Mutations in a nanobody designed against a Photinus pyralis S1 motif domain-containing protein

Target sequence: MDFNRILNKINAAGIGKERKLLKVHEMEVGKVYEIEKFKSIFNAYGRGIVCELTDHVAFFLPQRMAREINDETITQFNKLKMGVVLKQDIIDEGLPQIQLVPIETND

Starting nanobody sequence: QVQLQESGGGLVQAGGSLRLSCAASGSISRNIITTWYRQAPGKQREWVATMANAWNIFYASSVEGRFTLSRDNAKNTVYLQMNSLKPEDTAVYYCNLRRRGRDYWGQGTQVTVSS

Backbone model:
Amino acid sequence: MDFNRILNKINAAGIGKERKLLKVHEMEVGKVYEIEKFKSIFNAYGRGIVCELTDHVAFFLPQRMAREINDETITQFNKLKMGVVLKQDIIDEGLPQIQLVPIETND
Amino acid sequence: QVQLQESGGGLVQAGGSLRLSCAASGSISRNIITTWYRQAPGKQREWVATMANAWNIFYASSVEGRFTLSRDNAKNTVYLQMNSLKPEDTAVYYCNLRRRGRDYWGQGTQVTVSS
Repeated sequence: MDFNRILNKINAAGIGKERKLLKVHEMEVGKVYEIEKFKSIFNAYGRGIVCELTDHVAFFLPQRMAREINDETITQFNKLKMGVVLKQDIIDEGLPQIQLVPIETND
Repeated sequence: QVQLQESGGGLVQAGGSLRLSCAASGSISRNIITTWYRQAPGKQREWVATMANAWNIFYASSVEGRFTLSRDNAKNTVYLQMNSLKPEDTAVYYCNLRRRGRDYWGQGTQVTVSS
């Protein structure tokens, strides 16, 4: 049992019911995945952030993004309708370009 | 039922311009995620551009700087302005609207760019 499998099991329990995990390489480029809820979790790698998507799917933010989002920011994000999008799949040439976007704004 | 009508496709010489329209009929919320895809014969569908909202618009690298998304909220219509067209832009262009977890697709409009 590798560490990532253990981590996924722990994180699935933390987000509740039986949610499938969406991996970056499974995302459609340009598709905005609507986020129902952000949750912070604590695991062996430290603090992580899980995005509960529609249709019983969960997506874990990359740690580089999770470091920039504290619990206060999660509270504010959960007041908005948010999405996550893979802008370009450039894993072969660098990191995937993942962005959080508001879907509904008060502007 | 929401229905989409793509229009504005056609035959154009390389270097030319076209404006594609994606108009929705039926009841639609104003906060709609709009995505354009294209598909050439025998190829996989390719993402072109996404408007998540008025301030968050994304383009594939192959079209950035040449294509522009815009929206007319009063007409419930999204436009894809395509400038400096190349033969490799030849494809059927599809509009996708996403609203509250539901996707709506049009039938597509053919764009053909001759050299």

The target site comprises strand residues Val85, Lys87, Gln88 and Gln99 to Pro102, and loop residues Glu28 to Val32 and Ile103 to Asn106. Numbering is sequential along each chain, not by an antibody scheme. All structures and binding effects are computed, and experiments might disagree. Mutations are in the nanobody, and each variant is compared with its parent, the best design so far.

The R30M variant is predicted to bind more weakly than the parent. It has no reliable pose, and since CDR1 Arg30 makes no stable target contact, the contacts leave the loss unexplained.

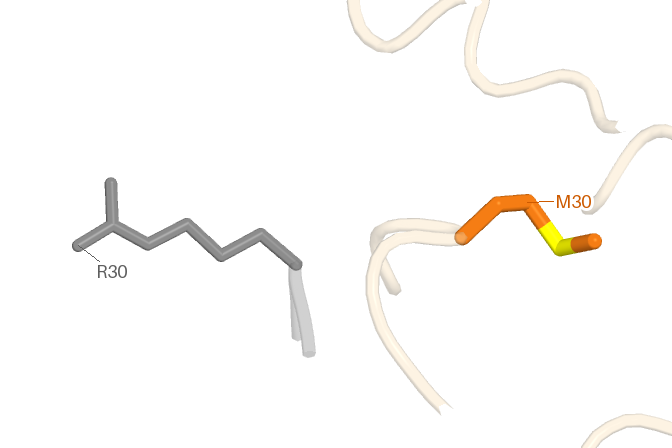
R30M on the parent's pose, with no target residue near enough to draw; close-ups show old side chains gray, new ones orange and target residues blue. These views use one predicted model apiece and draw its polar contacts as dashes; the description keeps to bonds found in a majority of the models.

F58L, in CDR2, improves predicted binding and is carried forward. Phe58 lies against target Val85, Lys87, Gln99 and Val101, whereas Leu58 keeps only the valines, which may suit a smaller aliphatic side chain. Nanobody Asn56 gains contact with target Pro102, while nanobody Gly101 loses its backbone hydrogen bond to target Glu34.

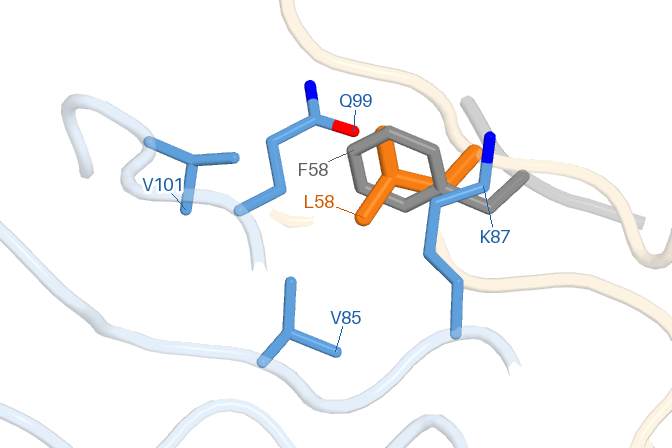
F58L with target Val85, Lys87, Gln99 and Val101.

For I32V, T35R, A52P and N56Y together, the model gives improved binding, and all are retained. In CDR1, position 32 stays out of steady contact, while Arg35 replaces a threonine that grazes target Gly30, forming a salt bridge with Glu28 and resting against Lys31. In CDR2, the loosely touching Ala52 becomes a proline that packs against target Val101 and makes a backbone hydrogen bond with Glu104. Tyr56 exchanges the asparagine's contact with target Pro102 for packing on Val101 and a hydrogen bond to Gln99. No single mutation can be credited.

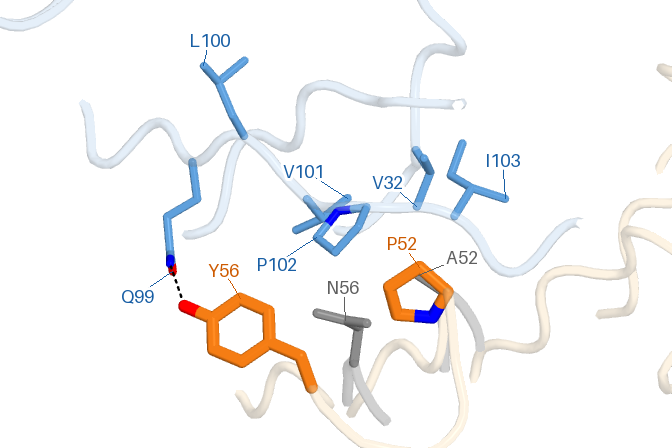
A52P and N56Y with target Val32 and Gln99 to Ile103.

P52L registers as a large loss for predicted binding. Pro52's contacts with target Val101 and Glu104 give way to an uncertain pose. Leucine is also hydrophobic, so proline's compactness or backbone rigidity may be what matters.

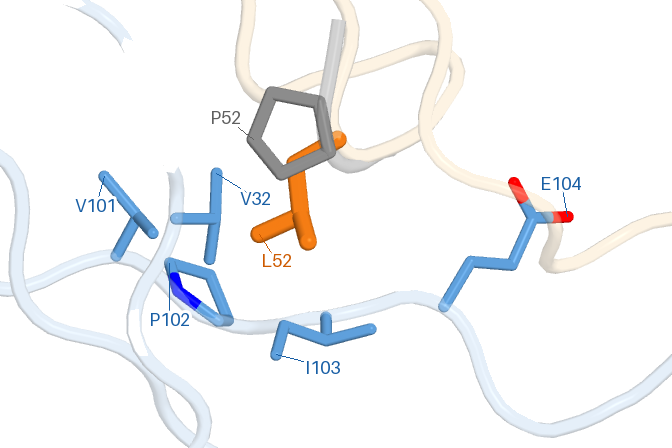
P52L on the parent's pose, with target Val32 and Val101 to Glu104.

The variant combining I33L, R35T, Y56N and L58F is predicted to bind far more weakly, and cannot be placed reliably. It alters CDR1 Ile33, which packs against target Val32 and Ile103, and reverts the residues contacting Glu28, Gln99 and the Val85/Val101 patch. Their separate effects are unresolved.

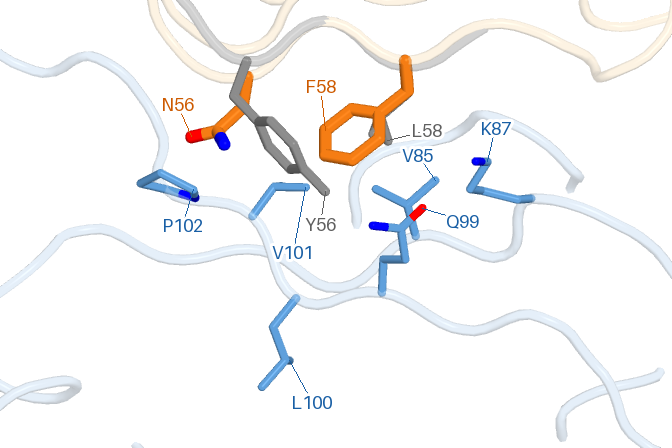
L58F and Y56N on the parent's pose, with target Val85, Lys87 and Gln99 to Pro102.

R30W does essentially nothing to predicted binding and is not kept. Where arginine has no lasting contact, tryptophan only brushes target Glu104 to Asp107, apparently too lightly to matter.

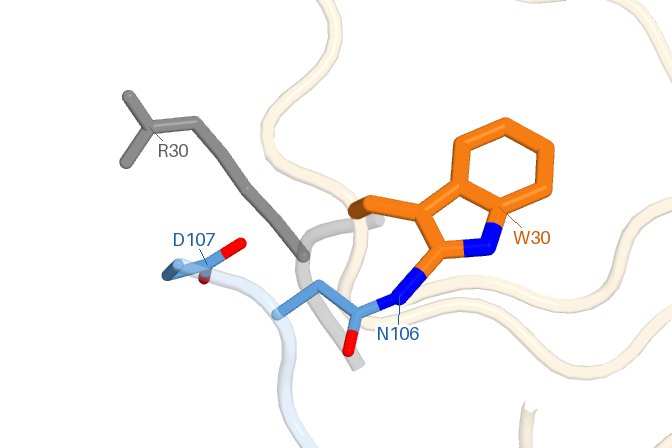
R30W with target Asn106 and Asp107.

For S29P, N31D and I33T in CDR1 with Y59F in CDR2, the model gives greatly impaired binding and no dependable pose. In the parent, Ser29 has no stable contact, Tyr59 grazes target Lys87, and Asn31 grazes Glu104, Thr105 and Asp107. Aspartate could be repelled by that acidic stretch, and threonine offers target Val32 and Ile103 less hydrophobic surface than Ile33, but neither effect is isolated.

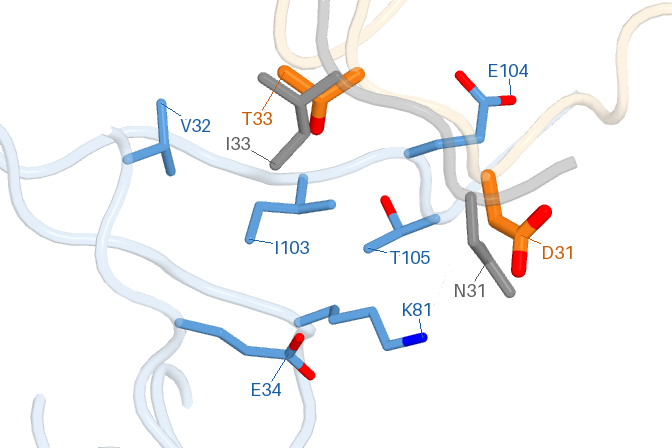
N31D and I33T with target Val32, Glu34, Lys81 and Ile103 to Thr105.

R30T appears neutral for predicted binding, so the parent stands. Unlike arginine, threonine packs against target Glu104 and hydrogen-bonds to Asn106. These peripheral contacts seem to add little.

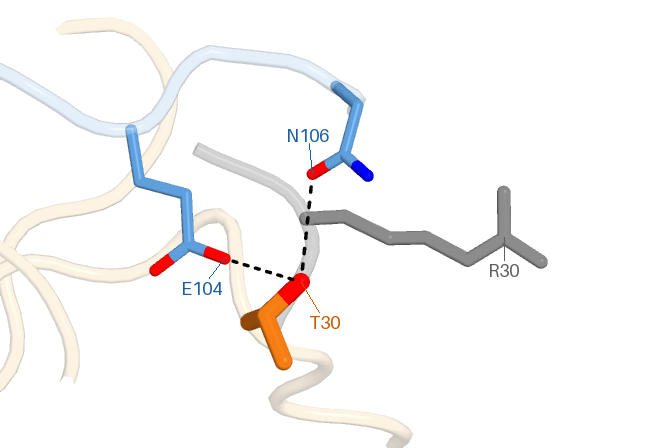
R30T with target Glu104 and Asn106, the parent laid onto the variant's pose.

The I33L variant is predicted to bind far more weakly than the parent. Ile33 sits against target Val32 and Ile103, yet its isomer yields no trustworthy pose, suggesting that branching matters as well as hydrophobicity. This mutation alone could account for the earlier combined loss that included it.

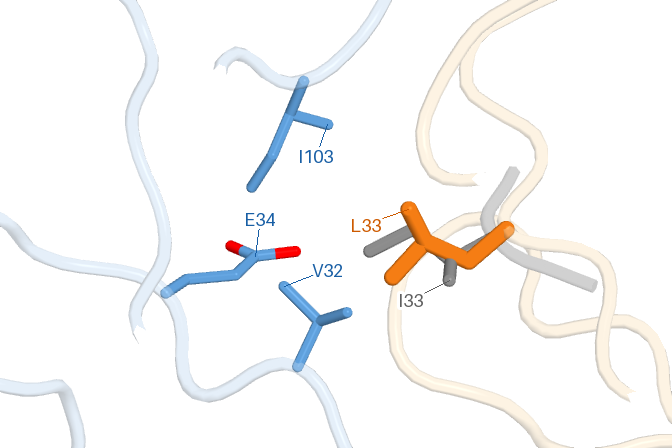
I33L with target Val32, Glu34 and Ile103.

P52K sharply reduces predicted binding. The pose is again uncertain without proline's contacts to target Val101 and Glu104. Lysine, like leucine, is larger and leaves the backbone freer, and it also brings charge to a hydrophobic surface.

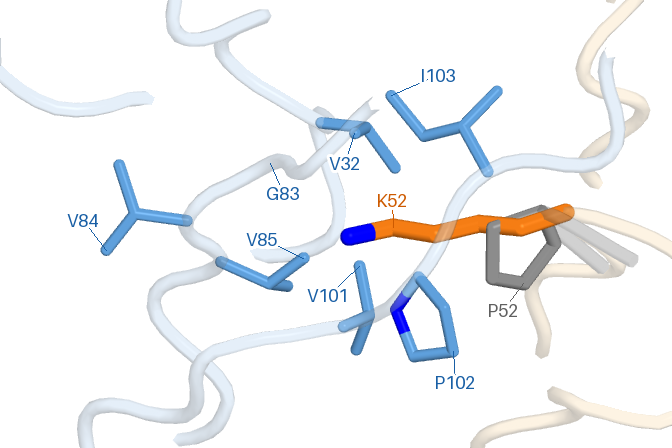
P52K on the parent's pose, with target Val32, Gly83 to Val85 and Val101 to Ile103.

For R98Q, in CDR3, the model gives improved binding, and this variant becomes the parent. Arg98 lies near the likewise positive target Lys31, whereas Gln98 packs against Val32 and hydrogen-bonds to its backbone. Lost repulsion and the new bond plausibly outweigh the approach of nanobody Asp103 to the similarly negative target Glu28.

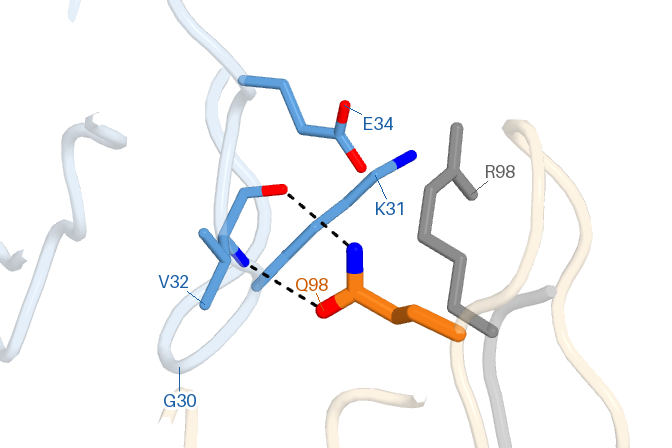
R98Q with target Gly30, Lys31, Val32 and Glu34.

R35S, T50V, P52T and Q98D together amount to a large predicted loss, with no reliable pose. Serine cannot replace Arg35's salt bridge to target Glu28, and valine lacks the hydroxyl with which CDR2 Thr50 can bond to the Gly30 backbone. Threonine removes the proline ring from target Val101, and aspartate lacks Gln98's amide donor for the Val32 backbone. Any of these could contribute.

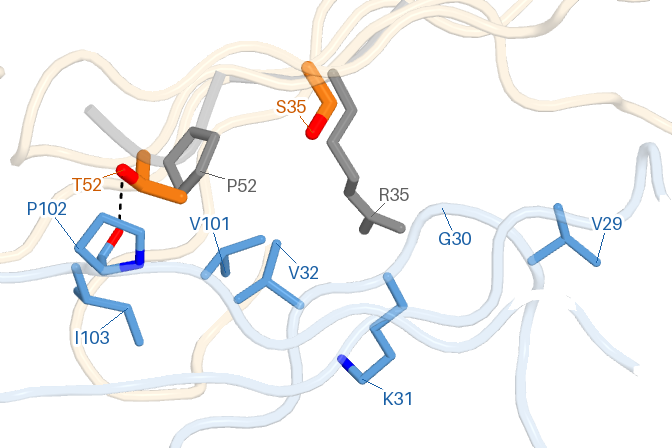
P52T and R35S with target Val29 to Val32 and Val101 to Ile103.

The Q98F variant is predicted to bind far more weakly. Glutamine's hydrogen bond and packing with target Val32 are replaced by glancing contacts with Val32 and Glu34, although nanobody Asp103 no longer sits near target Glu28. Removing arginine's charge thus seems insufficient without a polar group that fits.

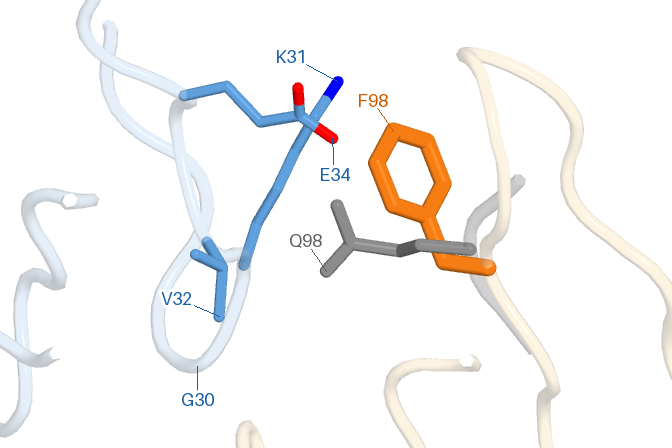
Q98F with target Gly30, Lys31, Val32 and Glu34.

A54R, in CDR2, leaves predicted binding essentially unchanged and is not adopted. Alanine just reaches target Glu104, while Arg54 adds packing, a backbone hydrogen bond and a salt bridge there. The cost of desolvating and ordering arginine may offset these.

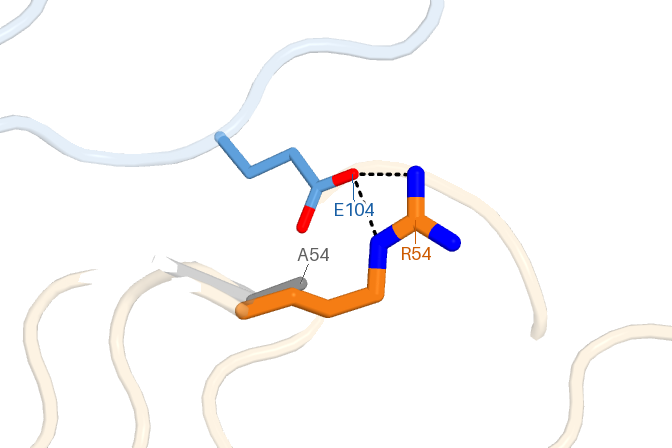
A54R with target Glu104.

For R30E, N31D, Y59R and Q98L together, the model gives greatly impaired binding and an uncertain pose. In the parent, Arg30 and Tyr59 only skim target Asn106 and Lys87, while Asn31 rests against Thr105 and Asn106 and bonds to the latter's backbone. The mutations put acids near an acidic target stretch and arginine near Lys87, and remove Gln98's bond to Val32. Their contributions cannot be separated.

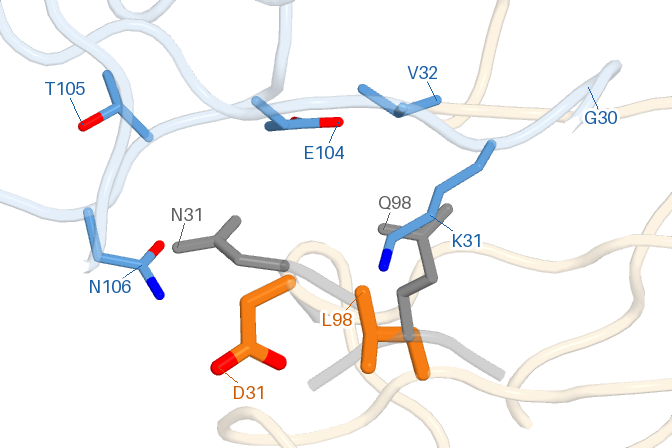
N31D and Q98L with target Gly30 to Val32 and Glu104 to Asn106.

W55R, in CDR2, counts as a gain for predicted binding and is kept. Neither side chain contacts the target steadily, so the effect is probably indirect. Nanobody Asn53 trades its hydrogen bond to the target Pro102 backbone for packing on that residue, and nanobody Ala54 gains a backbone hydrogen bond to target Glu104.

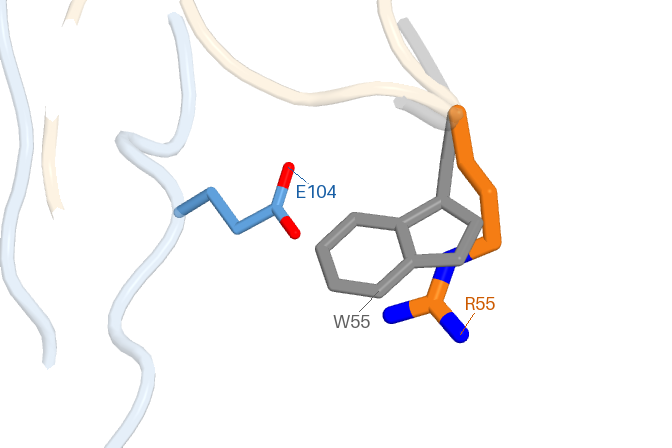
W55R with target Glu104.

The best design carries I32V, T35R, A52P, W55R, N56Y, F58L and R98Q. It is predicted to bind far better than the starting nanobody, with a confidently modelled interface.

Final nanobody sequence: QVQLQESGGGLVQAGGSLRLSCAASGSISRNVITRWYRQAPGKQREWVATMPNARYILYASSVEGRFTLSRDNAKNTVYLQMNSLKPEDTAVYYCNLQRRGRDYWGQGTQVTVSS

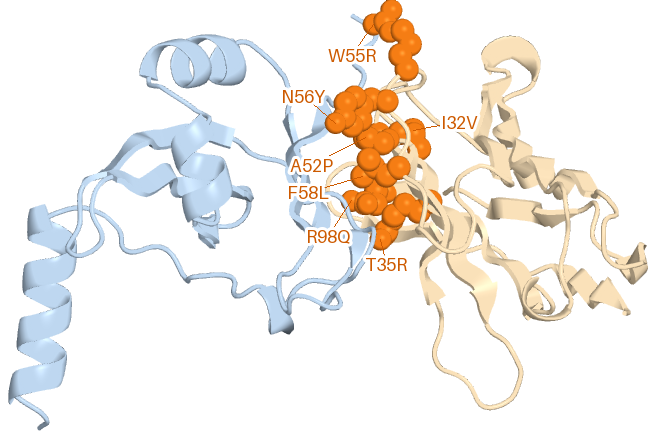
The final complex, with the target pale blue, the nanobody pale orange and side chains differing from the start as orange spheres.

The predictions favor closely fitted hydrophobic side chains on this target: isoleucine at nanobody position 33 against target Val32 and Ile103, proline at 52 against Val101, and leucine at 58 against Val85 and Val101. They also favor neutral, polar glutamine at 98 for the target Val32 backbone and, without a clear contact explanation, arginine over tryptophan at 55.

Supporting contacts, not tested singly, come from nanobody Arg35 and framework Arg45 pairing with target Glu28, and framework Arg71 with Glu104. Nanobody Trp47 covers target Val29, Gly30 and Lys87, Tyr56 bonds to Gln99, and Asn31, Tyr37 and Thr50 bond to the target backbone.

The predictions argue against leucine at 33, leucine or lysine at 52, arginine or phenylalanine at 98, and methionine at 30. Added contacts from positions 30 and 54 bring no predicted benefit.